A methionine sits beside a phenylalanine in a loop of the target, a bacterial DUF2505 family protein, at the site facing an 81-residue helical minibinder. All structures and outcomes here come from modelling, and none has been checked at the bench.

Target sequence: MAQIRVRHEMECSEDTYWNKCVFNDEYNRKLYLEKLGFPRYNQIEMKDLGTSVTRKVDIDPPVAGLPGPVKKVIGDKLSYLEEGTFDKASKRYSFKVTPSTMADKTTVKGVLYTEALGENRCARIVEVEITVKVFMVGSLVEDKISGDLRSSYDAAAQFTNEFVKTH

Starting binder: EDNDEEILDVLNYALEQVENKEYNKDYVIDFIEDAGDYLGDDGEEVQEDFEEKKENDDLTDDSLKKILKKLIDIVKKRLKR

Predicted starting complex, target first:
Amino acid sequence: MAQIRVRHEMECSEDTYWNKCVFNDEYNRKLYLEKLGFPRYNQIEMKDLGTSVTRKVDIDPPVAGLPGPVKKVIGDKLSYLEEGTFDKASKRYSFKVTPSTMADKTTVKGVLYTEALGENRCARIVEVEITVKVFMVGSLVEDKISGDLRSSYDAAAQFTNEFVKTH
Amino acid sequence: EDNDEEILDVLNYALEQVENKEYNKDYVIDFIEDAGDYLGDDGEEVQEDFEEKKENDDLTDDSLKKILKKLIDIVKKRLKR
Repeated sequence: MAQIRVRHEMECSEDTYWNKCVFNDEYNRKLYLEKLGFPRYNQIEMKDLGTSVTRKVDIDPPVAGLPGPVKKVIGDKLSYLEEGTFDKASKRYSFKVTPSTMADKTTVKGVLYTEALGENRCARIVEVEITVKVFMVGSLVEDKISGDLRSSYDAAAQFTNEFVKTH
Repeated sequence: EDNDEEILDVLNYALEQVENKEYNKDYVIDFIEDAGDYLGDDGEEVQEDFEEKKENDDLTDDSLKKILKKLIDIVKKRLKR
């Protein structure tokens, strides 16, 4: 099992971050397809249930730079399904990720939440647990996923601050 | 036997990493231990040497390369049968 925790400061209010970025289609398409360079981003559904918002997203990340034994496990193409629930009162988004391969051996789950730092600033915290139960290389895959997530969350924070200045 | 090709791939990867001198030593140790567990009696002599060096804090780049090459040779012999 690998665990990550990252914290970034956003140059926008919590409400702006959630409403204008996280749950905004233009933000997500630009983030994934342009900033992160993912081959595909497809929002399957998003539902506002009053006190919560649920979301399902189908995403193809890049697979370049994989160690040989990891590439054999993952293959040349990877997609994943993210399913999440946002609680409006706590500003807490709980999610799980199901990969297209190795789903029965892989658990990725996490939480993303915010805390106000003033009227036009907030902290975004992400905590993720990754378990990959694959013969011999499970820890190698866990650490690759963890490193990629850290890099992606760093890039997302930078993009968010650029996005809120122009949108 | 069912995993001989997979173990060979991992051992070759580990050897390449040690040769390039940019590696996580803990991963290489784990690969050697897992290979030893899988190979059982076939790997016993190599595993005994590895465990002695590990206990004495004597796992150098050179000793890891030698251990990996011995394990690779064992797996290659199994695959030729």

That pair is the target's Phe135 and Met136. The binder's first helix rests on both and on the target's Pro67, Pro69 and Lys72, while its second helix meets the pair and the target's Leu140 and Asp143. Every mutation is in the binder, and each variant is compared with the parent sequence, the best design up to that point.

With Glu6→Leu/Tyr13→Trp/Asp34→Glu, predicted affinity increases. Glu6 has no steady contact, whereas leucine packs against the target's Val73 and Phe135, a suitably nonpolar surface. Trp13 keeps the tyrosine's contacts with both target prolines and adds Leu140. On the second helix, the longer Glu34 still lies against Met136 and gains a hydrogen bond to its backbone. Credit cannot be divided among the three, and all enter the parent sequence.

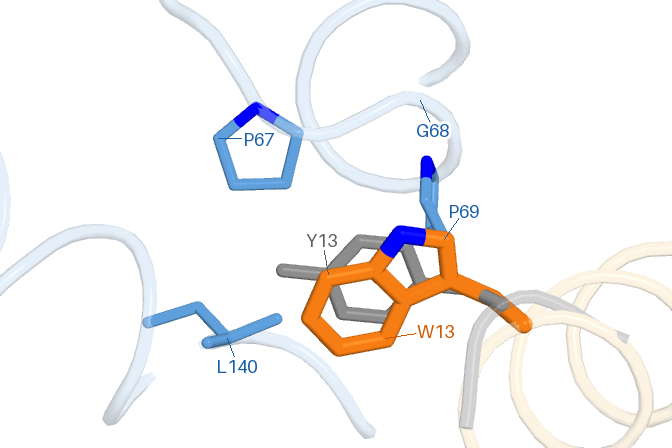
Tyr13→Trp near the target's Pro67, Pro69 and Leu140, with the old side chain gray, the new one orange and target residues blue. Throughout, dashed lines are the polar contacts of just the one model drawn; some don't hold up in repeat predictions, and the text doesn't count them.

Asn3→Gln/Glu34→Tyr/Tyr38→Leu gives a far poorer predicted binder. In the parent sequence, Asn3 and Tyr38 touch the target's Phe135, and Glu34 holds the Met136 backbone. The variant cannot be placed reliably on the target, so its contacts are unknown. Disturbing both helices' hold on this loop at once may be the cause.

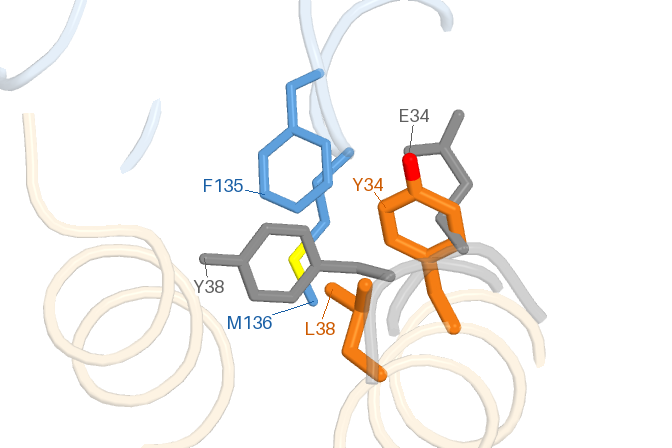
Glu34→Tyr/Tyr38→Leu beside the target's Phe135 and Met136.

Asp26→Arg/Glu51→Arg makes the modelled interaction stronger. Neither position, on the second and third helices respectively, touches the target steadily before or after, so contacts do not explain the gain. Making this acidic binder less negative may help at longer range. Both arginines are carried forward.

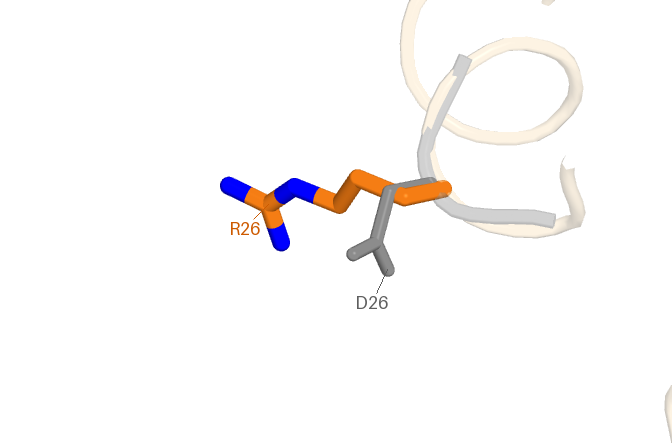
Asp26→Arg, with no target residue close enough to be drawn.

For Tyr27→His/Phe31→Val/Glu34→Leu, predicted binding is greatly reduced. These positions line the second helix: Tyr27 lies on the target's Leu140 and hydrogen-bonds to Asp143, while Phe31 and Glu34 meet Met136. No dependable bound structure emerges. Leucine cannot make the glutamate's side-chain hydrogen bond, but the loss cannot be assigned to one mutation.

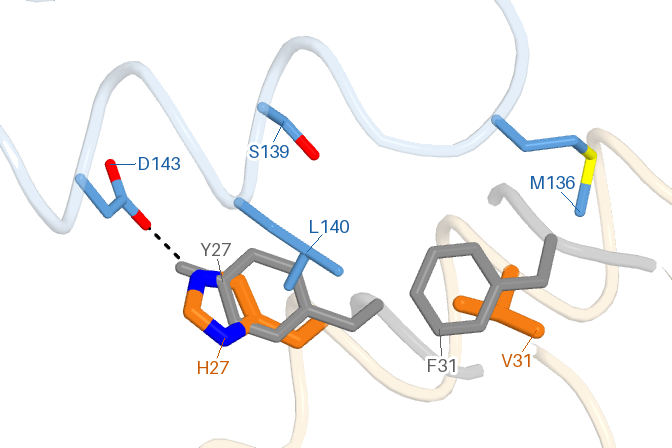
Tyr27→His/Phe31→Val with the target's Met136, Ser139, Leu140 and Asp143.

Tyr27→Ser/Phe31→Ile/Asp41→Lys is computed to be favorable. Ser27 gives up the ring's packing but still hydrogen-bonds to the target's Asp143, and position 31 shifts from Met136 to Leu140. Lys41, like the aspartate, makes no steady contact. Elsewhere in the binder, Leu6 gains Met136 and loop residue Asn24 hydrogen-bonds to Asp143, although Asp9 stops packing against Lys72. The smaller side chains may let the binder settle differently, and this becomes the parent sequence.

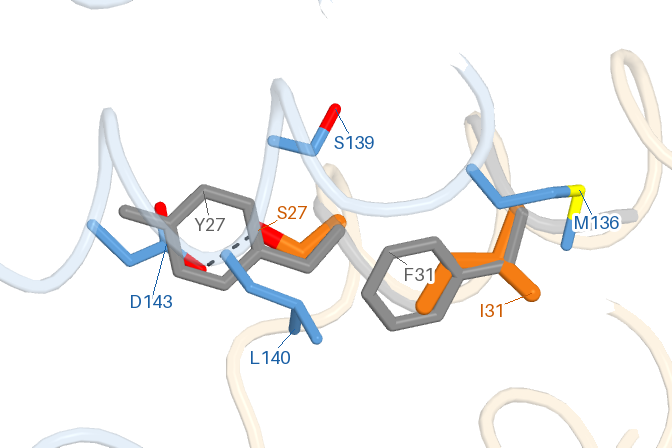
Tyr27→Ser/Phe31→Ile near the target's Met136, Leu140 and Asp143, with the old binder laid onto the new pose.

Predicted affinity decreases with Leu6→Ile/Arg26→Glu. Isoleucine, which branches closer to the backbone, keeps the target's Phe135 and Met136 but loses Val73. In the current parent sequence, Arg26 forms a salt bridge with the target's Glu142, which a like-charged glutamate cannot replace. Either loss could matter.

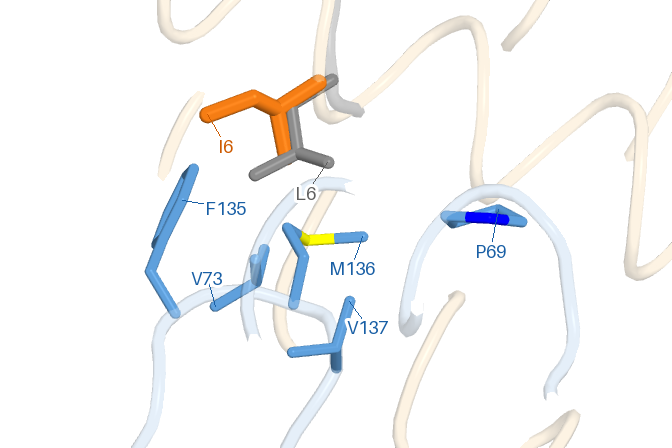
Leu6→Ile among the target's Val73, Phe135 and Met136.

Under Val10→Leu/Ser27→His/Asp30→Met, the modelled interaction gets weaker. Leu10 touches the target's Pro69 and Met136, as valine does. His27 keeps the hydrogen bond to Asp143 and packs against it and Leu140, while Met30 trades a hydrogen bond to Ser139 for broader packing. The binder's Tyr38 gains Met136, but Leu6 and Ile7 lose Phe135, and Trp13 loses Leu140. The added bulk may displace the first helix.

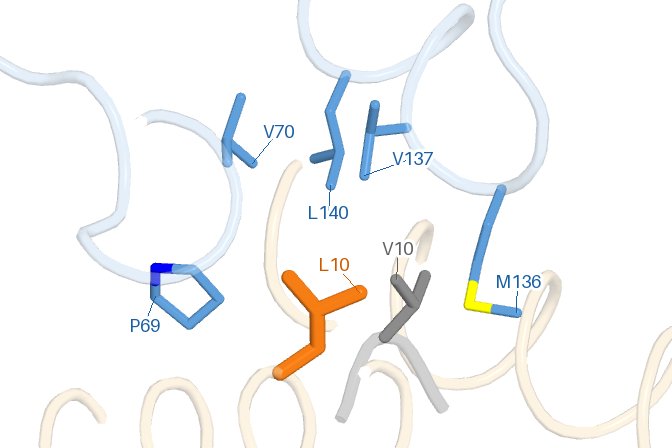
Val10→Leu near the target's Pro69, Met136 and Leu140.

Ile7→Ala alone reduces predicted binding. On the first helix, isoleucine spans the target's Phe135 and Met136, whereas alanine reaches only Met136. The binder also loses Leu6's contact with Met136 and Asn24's hydrogen bond to Asp143, suggesting that nonpolar bulk here steadies the wider interface.

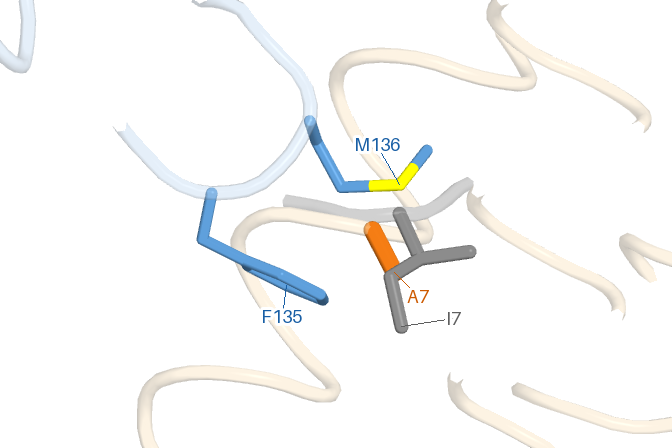
Ile7→Ala opposite the target's Phe135 and Met136.

Leu6→Ile/Asp9→Trp/Asn24→Ser is computed to be strongly unfavorable. Ile6 retains only Met136 of the leucine's target partners. Trp9 lies across the target's Gly68, Pro69 and Lys72 but sacrifices the aspartate's salt bridge to that lysine, and the shorter Ser24 loses Asp143. The new aromatic packing apparently cannot offset these losses.

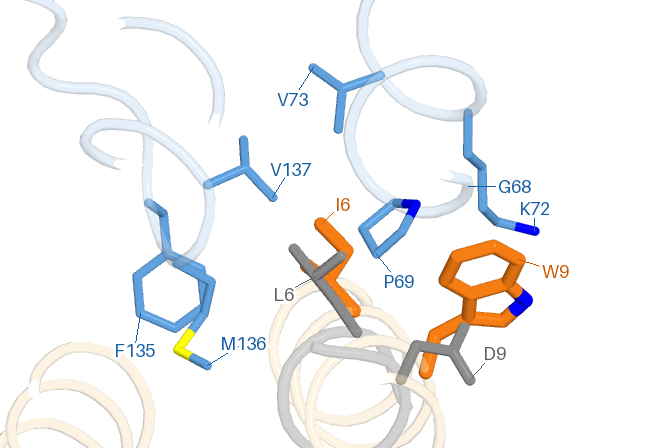
Leu6→Ile/Asp9→Trp with the target's Pro69, Lys72, Val73, Phe135 and Met136.

With Ile7→Gln, predicted affinity decreases sharply. Like alanine, glutamine keeps the target's Met136 and loses Phe135, and the binder's Leu6 again slips off Met136. Length alone does not replace isoleucine, and a polar amide beside these nonpolar side chains may carry an extra cost.

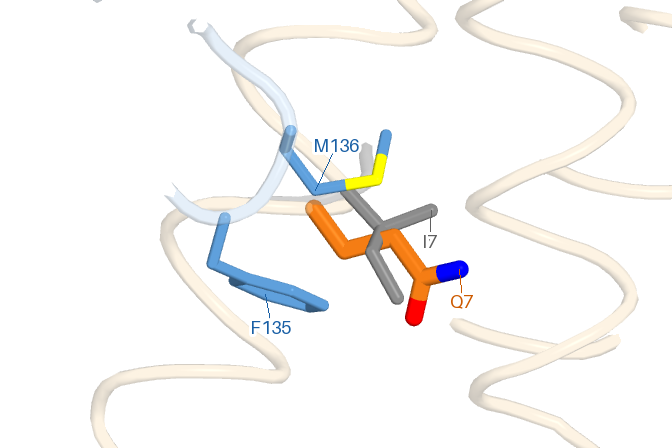
Ile7→Gln beside the target's Phe135 and Met136.

Asp9→Ile/Arg26→Phe yields a poorer predicted binder. The parent residues form salt bridges with the target's Lys72 and Glu142, respectively. Ile9 packs against Pro69 and Lys72, while Phe26 finds no steady partner. Complementary charge seems to suit these positions better than nonpolar surface, though the two effects are not separated.

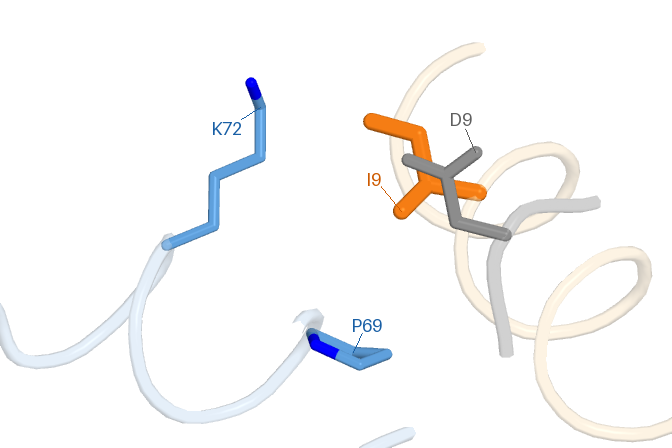
Asp9→Ile next to the target's Pro69 and Lys72.

Predicted binding is reduced by Leu6→Phe/Asn24→Met/Arg26→Leu. Phe6 keeps all the leucine's target contacts and adds Val137, which the binder's Val10 now touches too. Met24, however, meets Asp143 without a hydrogen bond, and Leu26 loses the salt bridge to Glu142. These polar losses may be responsible, leaving phenylalanine's own effect unresolved.

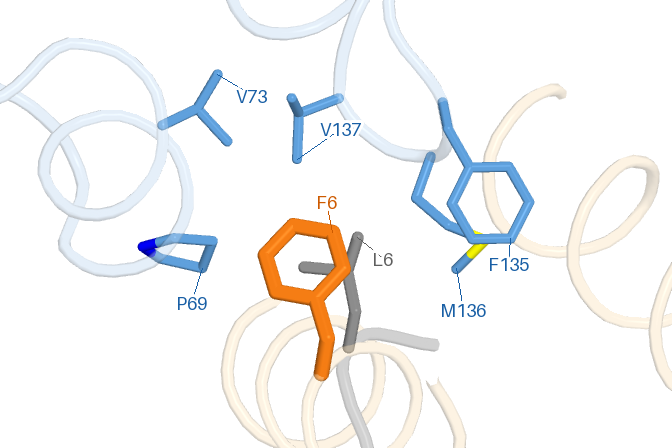
Leu6→Phe near the target's Val73, Phe135, Met136 and Val137.

The modelled interaction gets much weaker with Leu6→Ile/Ile31→Gln/Glu34→Met. Ile6 loses the target's Val73 and Phe135, and Met34 loses Phe135 along with the hydrogen bond to the Met136 backbone. Gln31 stays on Leu140 and adds a hydrogen bond to Ser139. The binder's Val10 gains Leu140, but Ala35 leaves Met136. A looser hold on the target loop is a plausible cause.

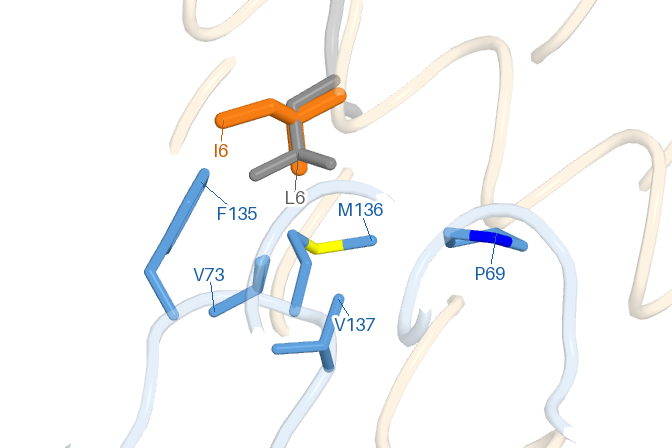
Leu6→Ile facing the target's Val73, Phe135 and Met136.

Leu6→Val/Glu34→Asp brings a large decrease in predicted affinity. The shorter Val6 has no steady target contact, whereas Asp34 preserves the glutamate's packing and its hydrogen bond to the target's Met136 backbone. The binder's Asn3 loses Phe135, Ile31 moves from Leu140 to Met136, and Leu11 also meets Met136. The contacts point toward position 6, without isolating it.

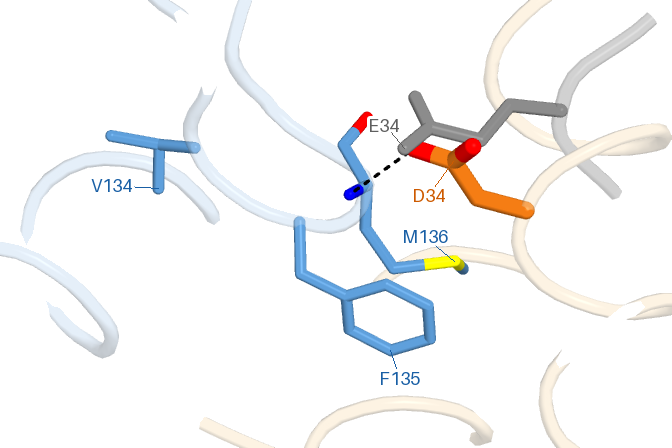
Glu34→Asp alongside the target's Val134, Phe135 and Met136.

Val10→Thr leaves predicted binding essentially unchanged. Threonine has nearly the shape of valine and rests on the same target residues, Pro69 and Met136. A hydroxyl appears tolerable here but offers no clear gain, so the parent sequence keeps valine.

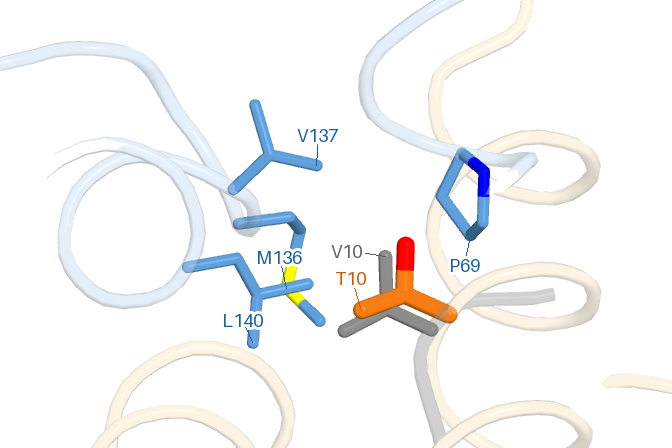
Val10→Thr with the target's Pro69, Met136, Val137 and Leu140.

Trp13→Tyr produces a far better predicted binder. Both rings pack against the target's Pro67, Pro69 and Leu140, so the contacts do not explain the difference; the smaller ring may simply fit more comfortably. This restores the starting residue and suggests that tryptophan was carried along by its companion mutations. Tyr13 joins the parent sequence.

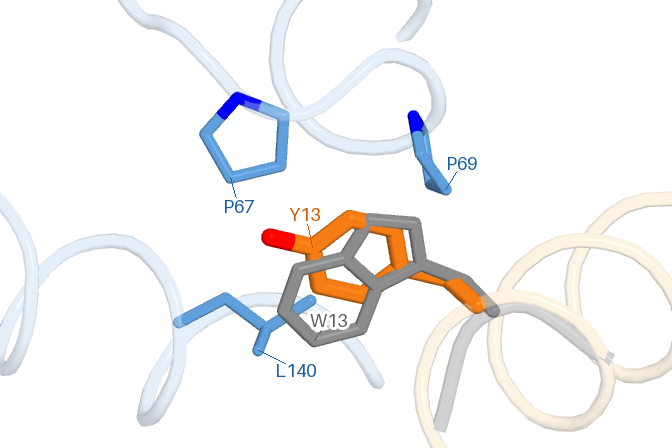
Trp13→Tyr against the target's Pro67, Pro69 and Leu140.

Ile31→Tyr greatly weakens the modelled interaction. Tyrosine keeps the target's Leu140 and adds Ser139, but the binder's Arg26 loses its contact with Ala2 and its salt bridges to Glu142 and Asp143. The bulky ring may shift the second helix enough to break these charge pairs.

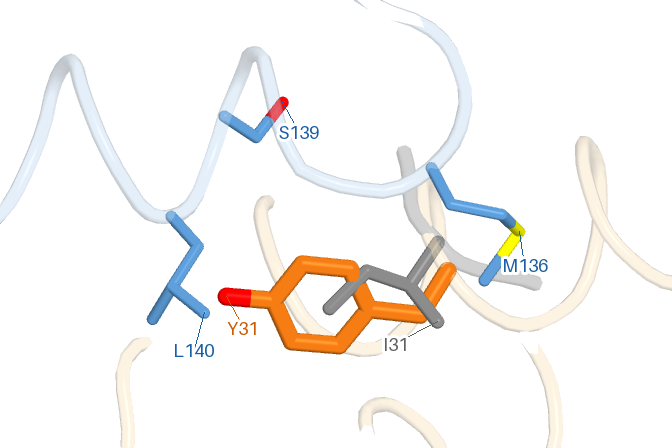
Ile31→Tyr near the target's Met136, Ser139 and Leu140.

Asn24→Gln/Glu34→Ser is computed to be unfavorable. Gln24 still touches the target's Asp143 but no longer hydrogen-bonds to it. Ser34 only grazes Met136 and loses the bond to its backbone, and the binder's Leu6 also leaves Met136. Both replacements are polar, so reach and geometry probably matter as well as polarity.

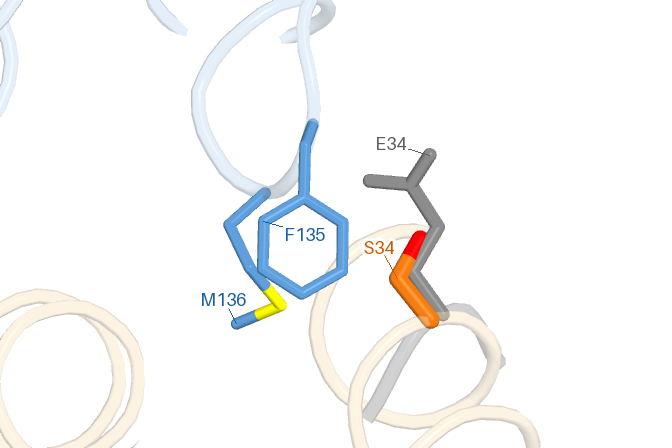
Glu34→Ser by the target's Phe135 and Met136.

The best design overall is the Trp13→Tyr variant, a far better predicted binder than the start, with a confidently modelled interface. Its net changes are Glu6→Leu/Asp26→Arg/Tyr27→Ser/Phe31→Ile/Asp34→Glu/Asp41→Lys/Glu51→Arg.

Final binder: EDNDELILDVLNYALEQVENKEYNKRSVIDIIEEAGDYLGKDGEEVQEDFREKKENDDLTDDSLKKILKKLIDIVKKRLKR

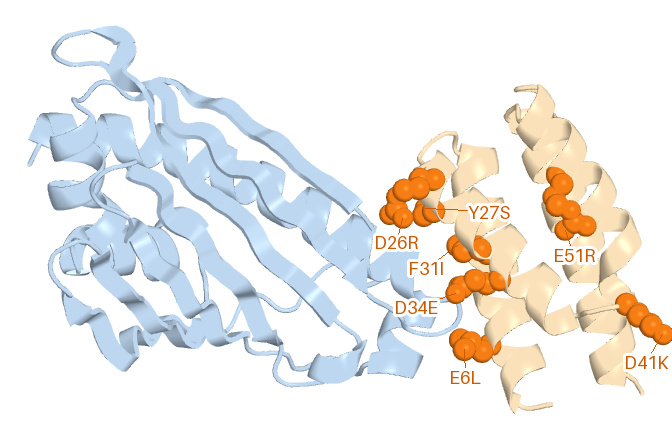
The final complex, with the target pale blue, the binder pale orange and side chains that differ from the start as orange spheres.

The predictions favor a nonpolar grip on the target's Phe135 and Met136, supplied by the binder's Ile7 and Leu6, with the leucine also reaching Val73. Asn3, Ala35 and Tyr38 border this patch. The binder's position 10 suits valine or threonine against Pro69 and Met136, position 13 prefers tyrosine to tryptophan over the prolines, and position 31 prefers isoleucine to tyrosine against Leu140.

Around that core, the predictions favor matched polar partners, though the evidence comes from combined mutations. The binder's Asp9 pairs with the target's Lys72, and Arg26 with Glu142 and Asp143. Asn24 and Ser27 hydrogen-bond to Asp143, Asp30 to Ser139, and Glu34 to the Met136 backbone.

The clearest changes to avoid are a small or polar residue at binder position 7, tryptophan at 13 and tyrosine at 31. Isoleucine or valine at 6, and trading salt bridges or hydrogen bonds for extra packing, also accompany weaker predicted binding.